Mutating a minibinder against a bacterial DUF4398 domain-containing protein

Target sequence: MYRYISGIVVLSMLWSGTALGAGVSRETAERIRQLGDIAATMAKGKSAEYAKDLLDVAQATITAAQAAITAGNEKEALQKAELADLQLKVADAKGAEKDLSEQVAVRRSELKKLEAQLERYRQGEEN

Starting binder: MRKVRPKKRNIKFLRKAIEKLQRALESDDLDDDDVDTAEDAFDALLADADDDDDDEDLEILQVFARNIFKILEKKLKRFQKNQS

Co-folded model of the target and the binder:
């Protein structure tokens, strides 16, 4: 999951309705705006490091959803929003898996160093 | 001597949930409820992973995260097919 940050986003809803495209509901436009904020946050996190290709595709999908809002095409805006939402979830999961893989590798390397130090100590103590 | 009892119980439960989802994935019999379950399990997993120093549990968490990634990736591929 991409960690809900919607509580922060709620405070930024003081815009006028005149920015909405004709024929697109406020709810759809708000969902697409929230997806854009999530993608921007993910672009600064681990997903940008490990899942950049999919994050880039998700951002392009969000741009296409915004274009659908401008064109007044609610059906296409909703379809692109659903696609972008899923793309962001996959990118978040991929980033988390790669981050855990890296943490495991680091801890295995640390353990190996400690085992070598302990072995030297045991050899010195027994000799 | 002890005791990772709360953490080990949580990991065993999550491992069993992952095995069920993995079997559903292998049978190509995933539905939206299976995907929602995988997403919820992933959230719960990452919340529990904010813990002190469980090196053995990190490897289990990595396998869990990989399986959830595969489930979500499969849902994405099905969604893209249905849109074309």
């Amino acid at each position: 999951m991409y960690r809900y940050i919607s509580g922060i986003v709620v405070l930024s809803m003081l815009w006028s309705g005149t920015a909405l495209g004709a024929g697109v509901s406020r709810e759809t436009a708000e969902r697409i705006r929230q997806l854009g904020d999530i993608a921007a946050t993910m672009a600064k996190g681990k997903s940008a490091e490990y899942a950049k290709d999919l994050l880039d595709v998700a951002q392009a999908t969000i741009t296409a959803a915004q274009a659908a809002i401008t064109a007044g095409n609610e059906k296409e805006a909703l379809q692109k929003a659903e696609l972008a939402d899923l793309q962001l979830k996959v990118a978040d999961a991929k980033g988390a898996e790669k981050d855990l893989s890296e943490q495991v590798a680091v801890r295995r390397s640390e353990l190996k160093k400690l085992e070598a130090q302990l072995e030297r100590y045991r050899q010195g103590e027994e000799n | 001597m002890r005791k990772v009892r709360p953490k080990k119980r949580n990991i065993k439960f999550l491992r069993k949930a992952i095995e069920k989802l993995q079997r559903a994935l292998e049978s190509d019999d995933l539905d939206d409820d299976d995907v929602d379950t995988a997403e919820d399990a992933f959230d719960a997993l990452l919340a529990d992973a904010d813990d002190d120093d469980d090196d053995e549990d990190l490897e289990i968490l990595q396998v869990f995260a990989r399986n959830i990634f595969k489930i979500l990736e499969k849902k994405l591929k099905r969604f893209q097919k249905n849109q074309s």

All structures and effects on binding described here were computed predictions, not measurements.

1. Swapping in p.Leu61Val left predicted binding about level with the starting design, the first parent. On binder helix 3, Leu61 had only grazed target Leu100, whereas valine packed against it. Closer contact alone brought no clear advantage.

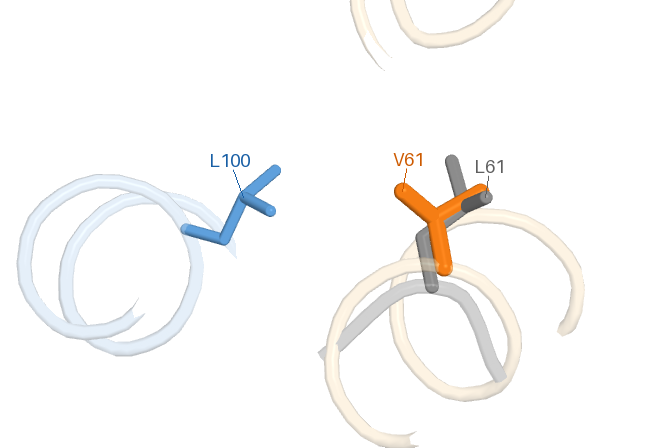
The p.Leu61Val site, with the old side chain in gray, the new one in orange and target Leu100 in blue. Here and below, any dashes link polar atoms that lie close in one sampled model; the discussion ignores those that don't recur across predictions.

2. For predicted binding, p.Asp53Tyr with p.Phe69Asn was neutral. Binder loop residue 53 traded a salt bridge to target Arg107 for a backbone hydrogen bond. Asn69 merely brushed target Val90, Ala93 and Lys94, where phenylalanine had packed. New contacts, including a salt bridge from binder Glu73 to target Lys94, may have compensated.

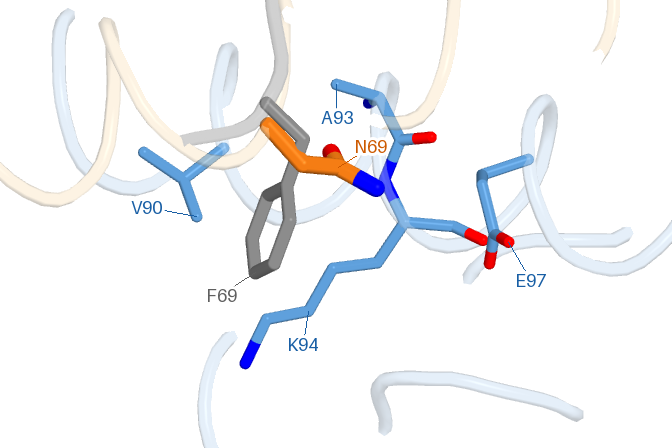
The p.Phe69Asn site with target Val90, Ala93, Lys94 and Glu97.

3. Together, p.Phe42Lys and p.Ala65Asp rendered the binder neither more nor less potent in the prediction. Binder helix 2 lost the packing of Phe42 against target Ala93 and Ala96, and the salt bridge from Glu39 to target Lys89. Binder residue 65 stayed against target Glu97. The contacts did not explain why these losses were tolerated.

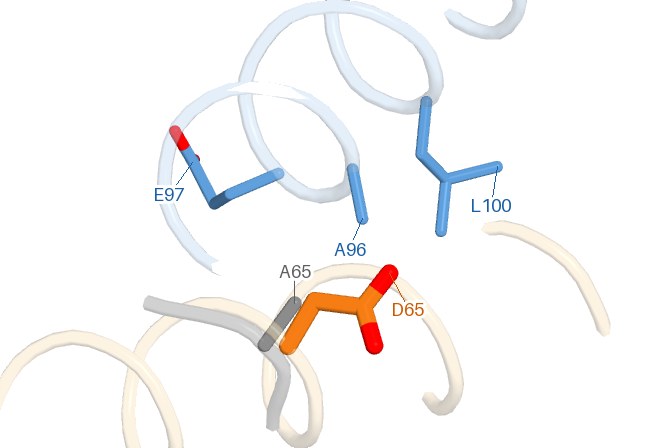
The p.Ala65Asp site with target Ala96, Glu97 and Leu100.

4. With p.Leu76Val, the binder was expected to bind much as before. The shorter helix 3 side chain still met target Leu86 and Gln87 but no longer Val90, suggesting that this last contact was dispensable.

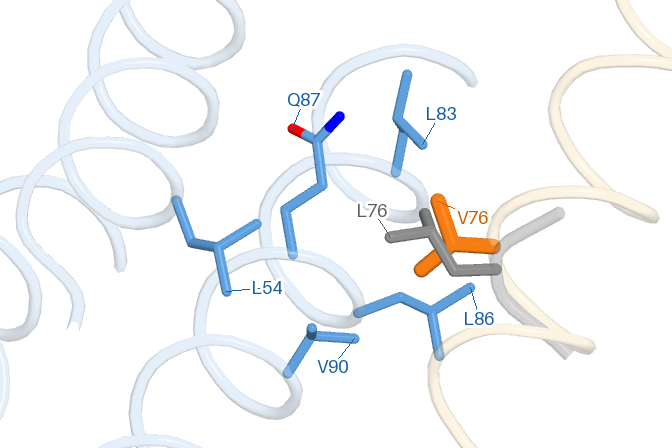
The p.Leu76Val site with target Leu86, Gln87 and Val90.

5. Swapping in p.Leu46Glu gave a weaker predicted binder. Leu46, on binder helix 2, had made no consistent target contact, yet the mutant could not be placed reliably on the target. A charge here may have disturbed hydrophobic packing that supported the binding face.

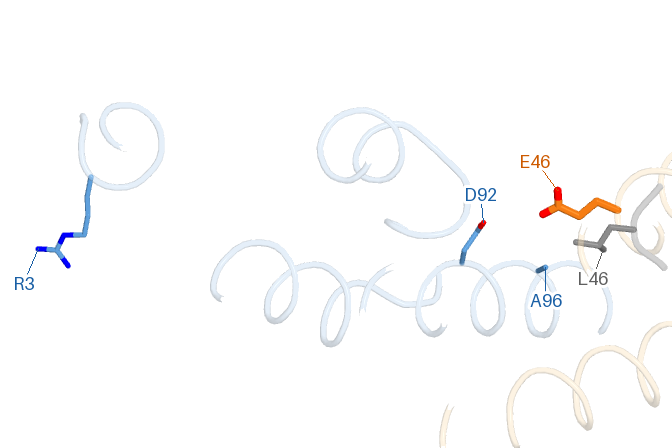
The p.Leu46Glu site with target Arg3, Asp92 and Ala96.

6. For modelled binding, p.Asp40Phe with p.Gln83Trp was neutral. Binder residue 40 stayed out of the interface. Near the binder's C-terminus, tryptophan replaced a hydrogen bond to the backbone of target Gln79 with packing against that residue, apparently an even trade.

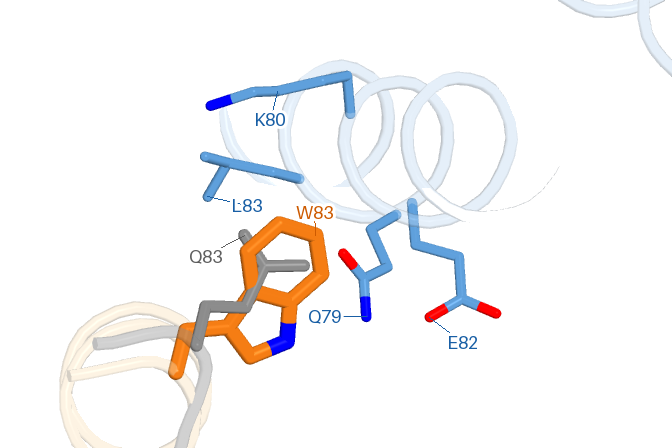
The p.Gln83Trp site with target Gln79, Lys80, Glu82 and Leu83.

7. The pair p.Leu46Asp and p.Lys75Val rendered the binder less potent in the prediction. Binder Lys75 had rested against target Leu86, but no dependable complex emerged for the mutant. The result echoed trial 5, pointing to an acid at position 46, although Val75 could have contributed.

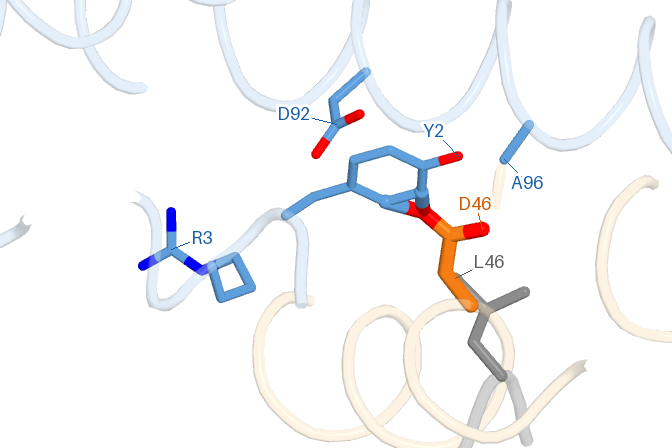
The p.Leu46Asp site with target Tyr2, Arg3, Asp92 and Ala96.

8. With p.Phe42Gln, p.Gln62Arg and p.Phe69Val, the binder was expected to bind more avidly, and it became the parent. Gln42 kept contact with target Ala93 and hydrogen-bonded to target Asp92, as a phenyl ring could not. Residue 62 shifted from target Leu100 and Ser101 to Ser101 and Val104, while Val69 still covered target Ala93 and Lys94. Binder Glu73 gained the salt bridge seen in trial 2. No single mutation could be credited.

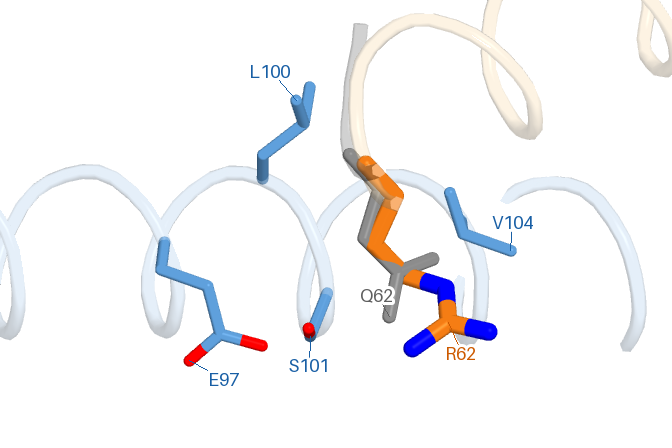
The p.Gln62Arg site with target Glu97, Leu100, Ser101 and Val104.

9. Swapping in p.Asp54Glu, p.Leu61Gln and p.Phe79His gave a far weaker predicted binder, with no reliable placement. Binder Asp54 and Leu61 had only skimmed the target, whereas Phe79 had lain against target Glu82, Leu83 and Leu86. Making two hydrophobic side chains polar was a plausible cause.

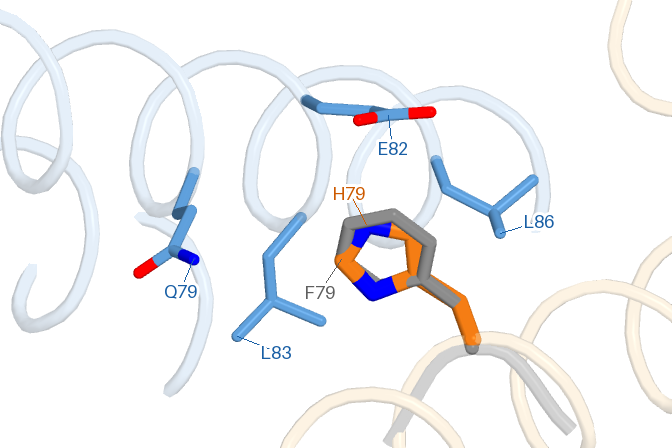
The p.Phe79His site with target Gln79, Glu82, Leu83 and Leu86.

10. For predicted binding, the combination of p.Arg5Glu, p.Glu39Leu and p.Phe79His was detrimental. Binder residue 5 remained outside the interface. Leu39 still touched target Lys89 but could not form the salt bridge. His79 kept the neighbours of phenylalanine, though its polar ring may have suited the target's leucines less well.

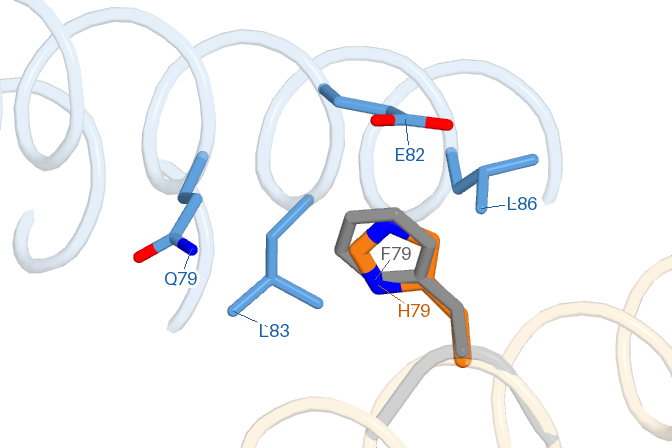
Target Gln79, Glu82, Leu83 and Leu86 around p.Phe79His.

11. The mutation p.Val69Thr rendered the modelled binder less potent. Threonine stayed against target Lys94 but exchanged packing against target Ala93 for a hydrogen bond to its backbone. Since valine and threonine are similar in shape, the bond perhaps failed to repay the cost of stripping water from the hydroxyl. Polar Asn69 had been tolerated in trial 2, but in another background and with little target contact.

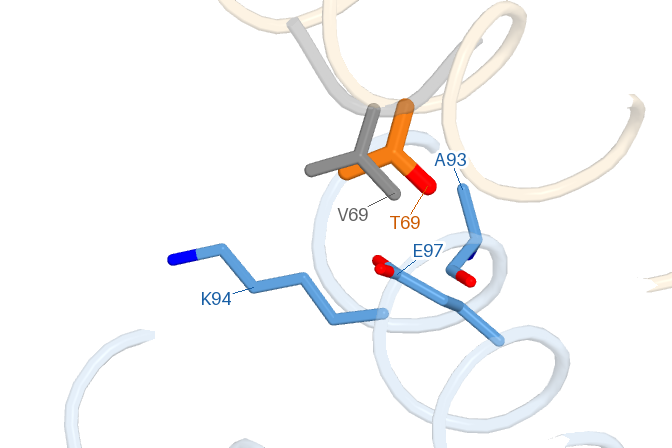
The p.Val69Thr site with target Ala93, Lys94 and Glu97.

12. With p.Gln42His, p.Leu46Ile and p.Phe79His, the binder was expected to bind far less avidly. All three replaced residues had touched the target, with Leu46 lying against target Ala96 in this parent. The new complex was too uncertain to interpret. His79 had now accompanied three setbacks, though never as the sole mutation.

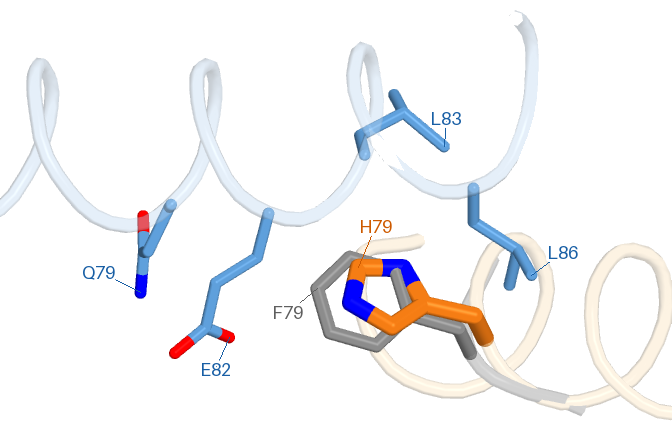
The p.Phe79His mutation beside target Gln79, Glu82, Leu83 and Leu86.

13. Swapping in p.Glu59Tyr, p.Ile68Val and p.Gln80Asn, all on helix 3, gave a weaker predicted binder. Tyr59 forfeited the salt bridge to target Arg108 and only grazed target Val104. The shorter Asn80 scarcely reached target Leu83, where glutamine had packed, and residue 68 remained marginal. Either lost interaction could have mattered.

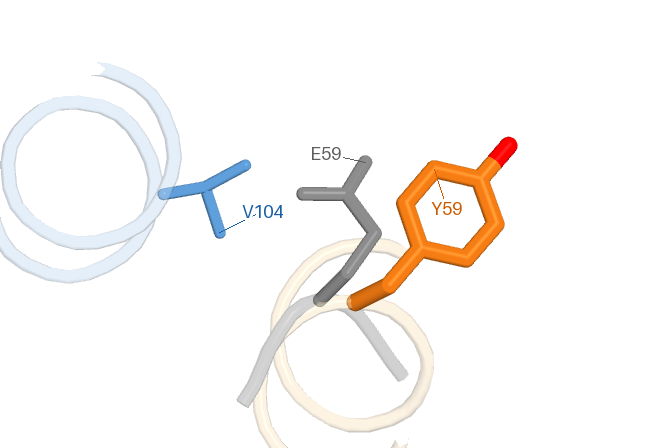
The p.Glu59Tyr site with target Val104, the old binder superposed on the new pose.

14. For predicted binding, p.Asp55Leu was highly beneficial, and the mutant became the parent. Early in binder helix 3, aspartate had only brushed target Arg107 and Leu111, whereas leucine packed against target Arg108. Arginine carries its charge on a hydrocarbon stem, so a nonpolar neighbour probably served better than an acid lacking a firm salt bridge.

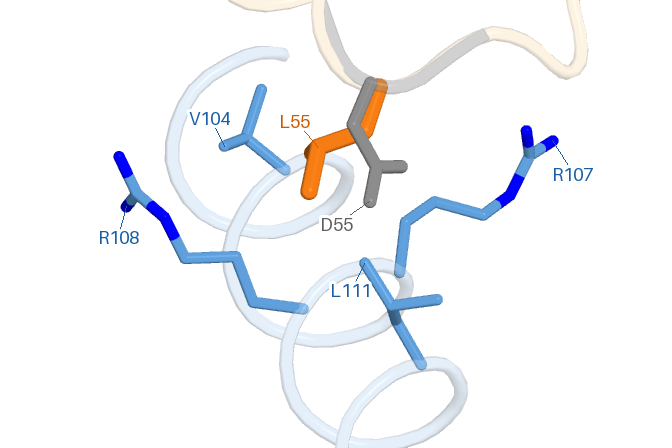
The p.Asp55Leu site with target Val104, Arg107, Arg108 and Leu111.

15. Together, p.Val35Leu and p.Leu46Met rendered the binder more potent in the prediction, and both helix 2 mutations passed into the parent. Leu35 kept the contacts with target Leu86 and Lys89. Met46 reached beyond target Ala96 to Asp99 and Leu100. Its long, flexible, uncharged side chain offered a likely explanation, although its effect was not isolated.

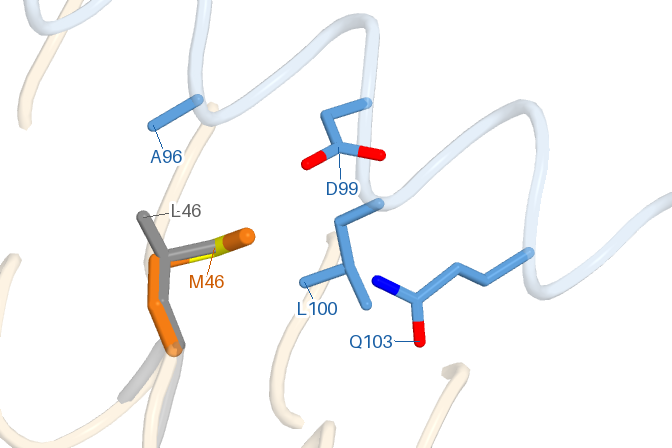
The p.Leu46Met site with target Ala96, Asp99, Leu100 and Gln103, the old binder superposed on the new pose.

16. With p.Leu58Phe and p.Val63Asn, the binder was expected to bind far less avidly. Phe58 retained target Arg107 and added target Leu100 and Gln103, while residue 63 stayed out of contact, so the contacts did not explain the decline. The bulky ring may have strained the fit, or asparagine, a poor helix former, may have destabilized helix 3.

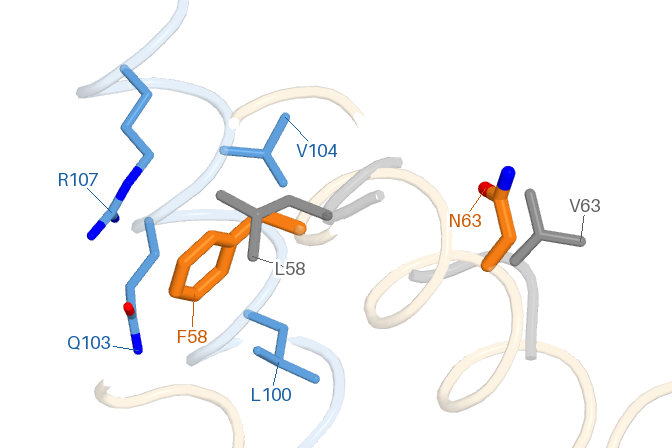
The p.Leu58Phe and p.Val63Asn sites with target Leu100, Gln103, Val104 and Arg107.

17. Swapping in p.Asp43Ala, p.Asp53Val and p.Asn67Lys left predicted binding about unchanged, and the parent was retained. Binder residues 43 and 67 made no lasting target contact before or after. Val53 preserved a hydrogen bond to target Arg107 through its backbone, which presumably made the side chain unimportant.

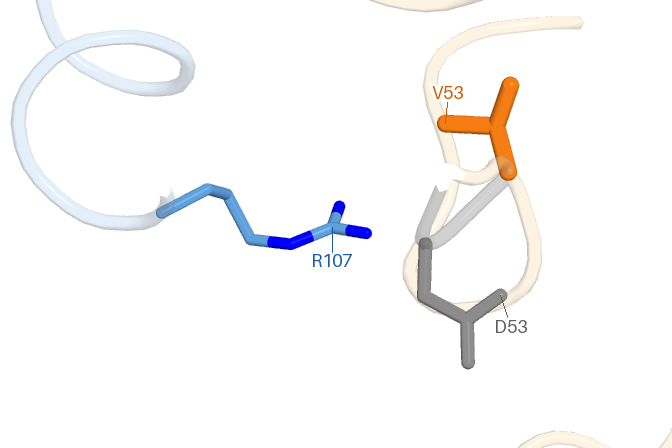
The p.Asp53Val site with target Arg107.

The best design came from trial 15 and was predicted to bind far better than the start. It carried p.Val35Leu, p.Phe42Gln, p.Leu46Met, p.Asp55Leu, p.Gln62Arg and p.Phe69Val.

Final binder: MRKVRPKKRNIKFLRKAIEKLQRALESDDLDDDDLDTAEDAQDALMADADDDDDLEDLEILRVFARNIVKILEKKLKRFQKNQS

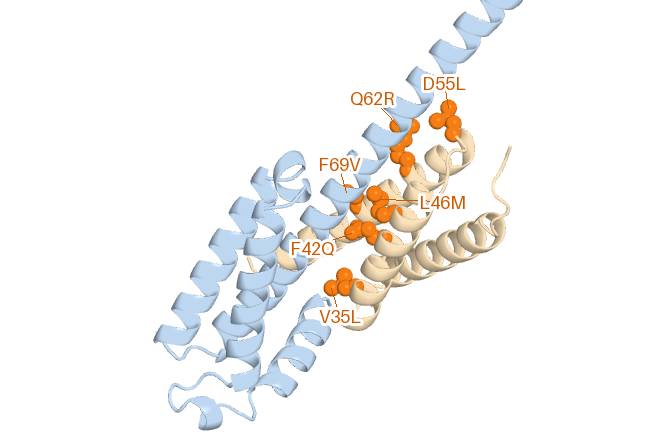
The final complex, with the target in pale blue, the binder in pale orange and the mutated side chains as orange spheres.

Overall, the predictions favored binder helices 2 and 3 lying along the target's helical surface from Gln79 to Leu111. The clearest preferences were for nonpolar side chains: leucine over aspartate at binder position 55, against target Arg108, and valine over threonine at 69, against target Ala93 and Lys94. Combined mutations also suggested methionine at binder position 46, leucine at 35 and 58, phenylalanine at 79 and arginine at 62. Around this packing, the favored design paired binder Glu39, Glu59 and Glu73 with target Lys89, Arg108 and Lys94, respectively, and binder Gln42 with target Asp92.

The predictions disfavored an acid at binder position 46 and, less certainly, histidine at 79, loss of the salt bridge at 59, and Leu39 in place of glutamate. They strongly disfavored binder Phe58 together with Asn63, despite the added contacts.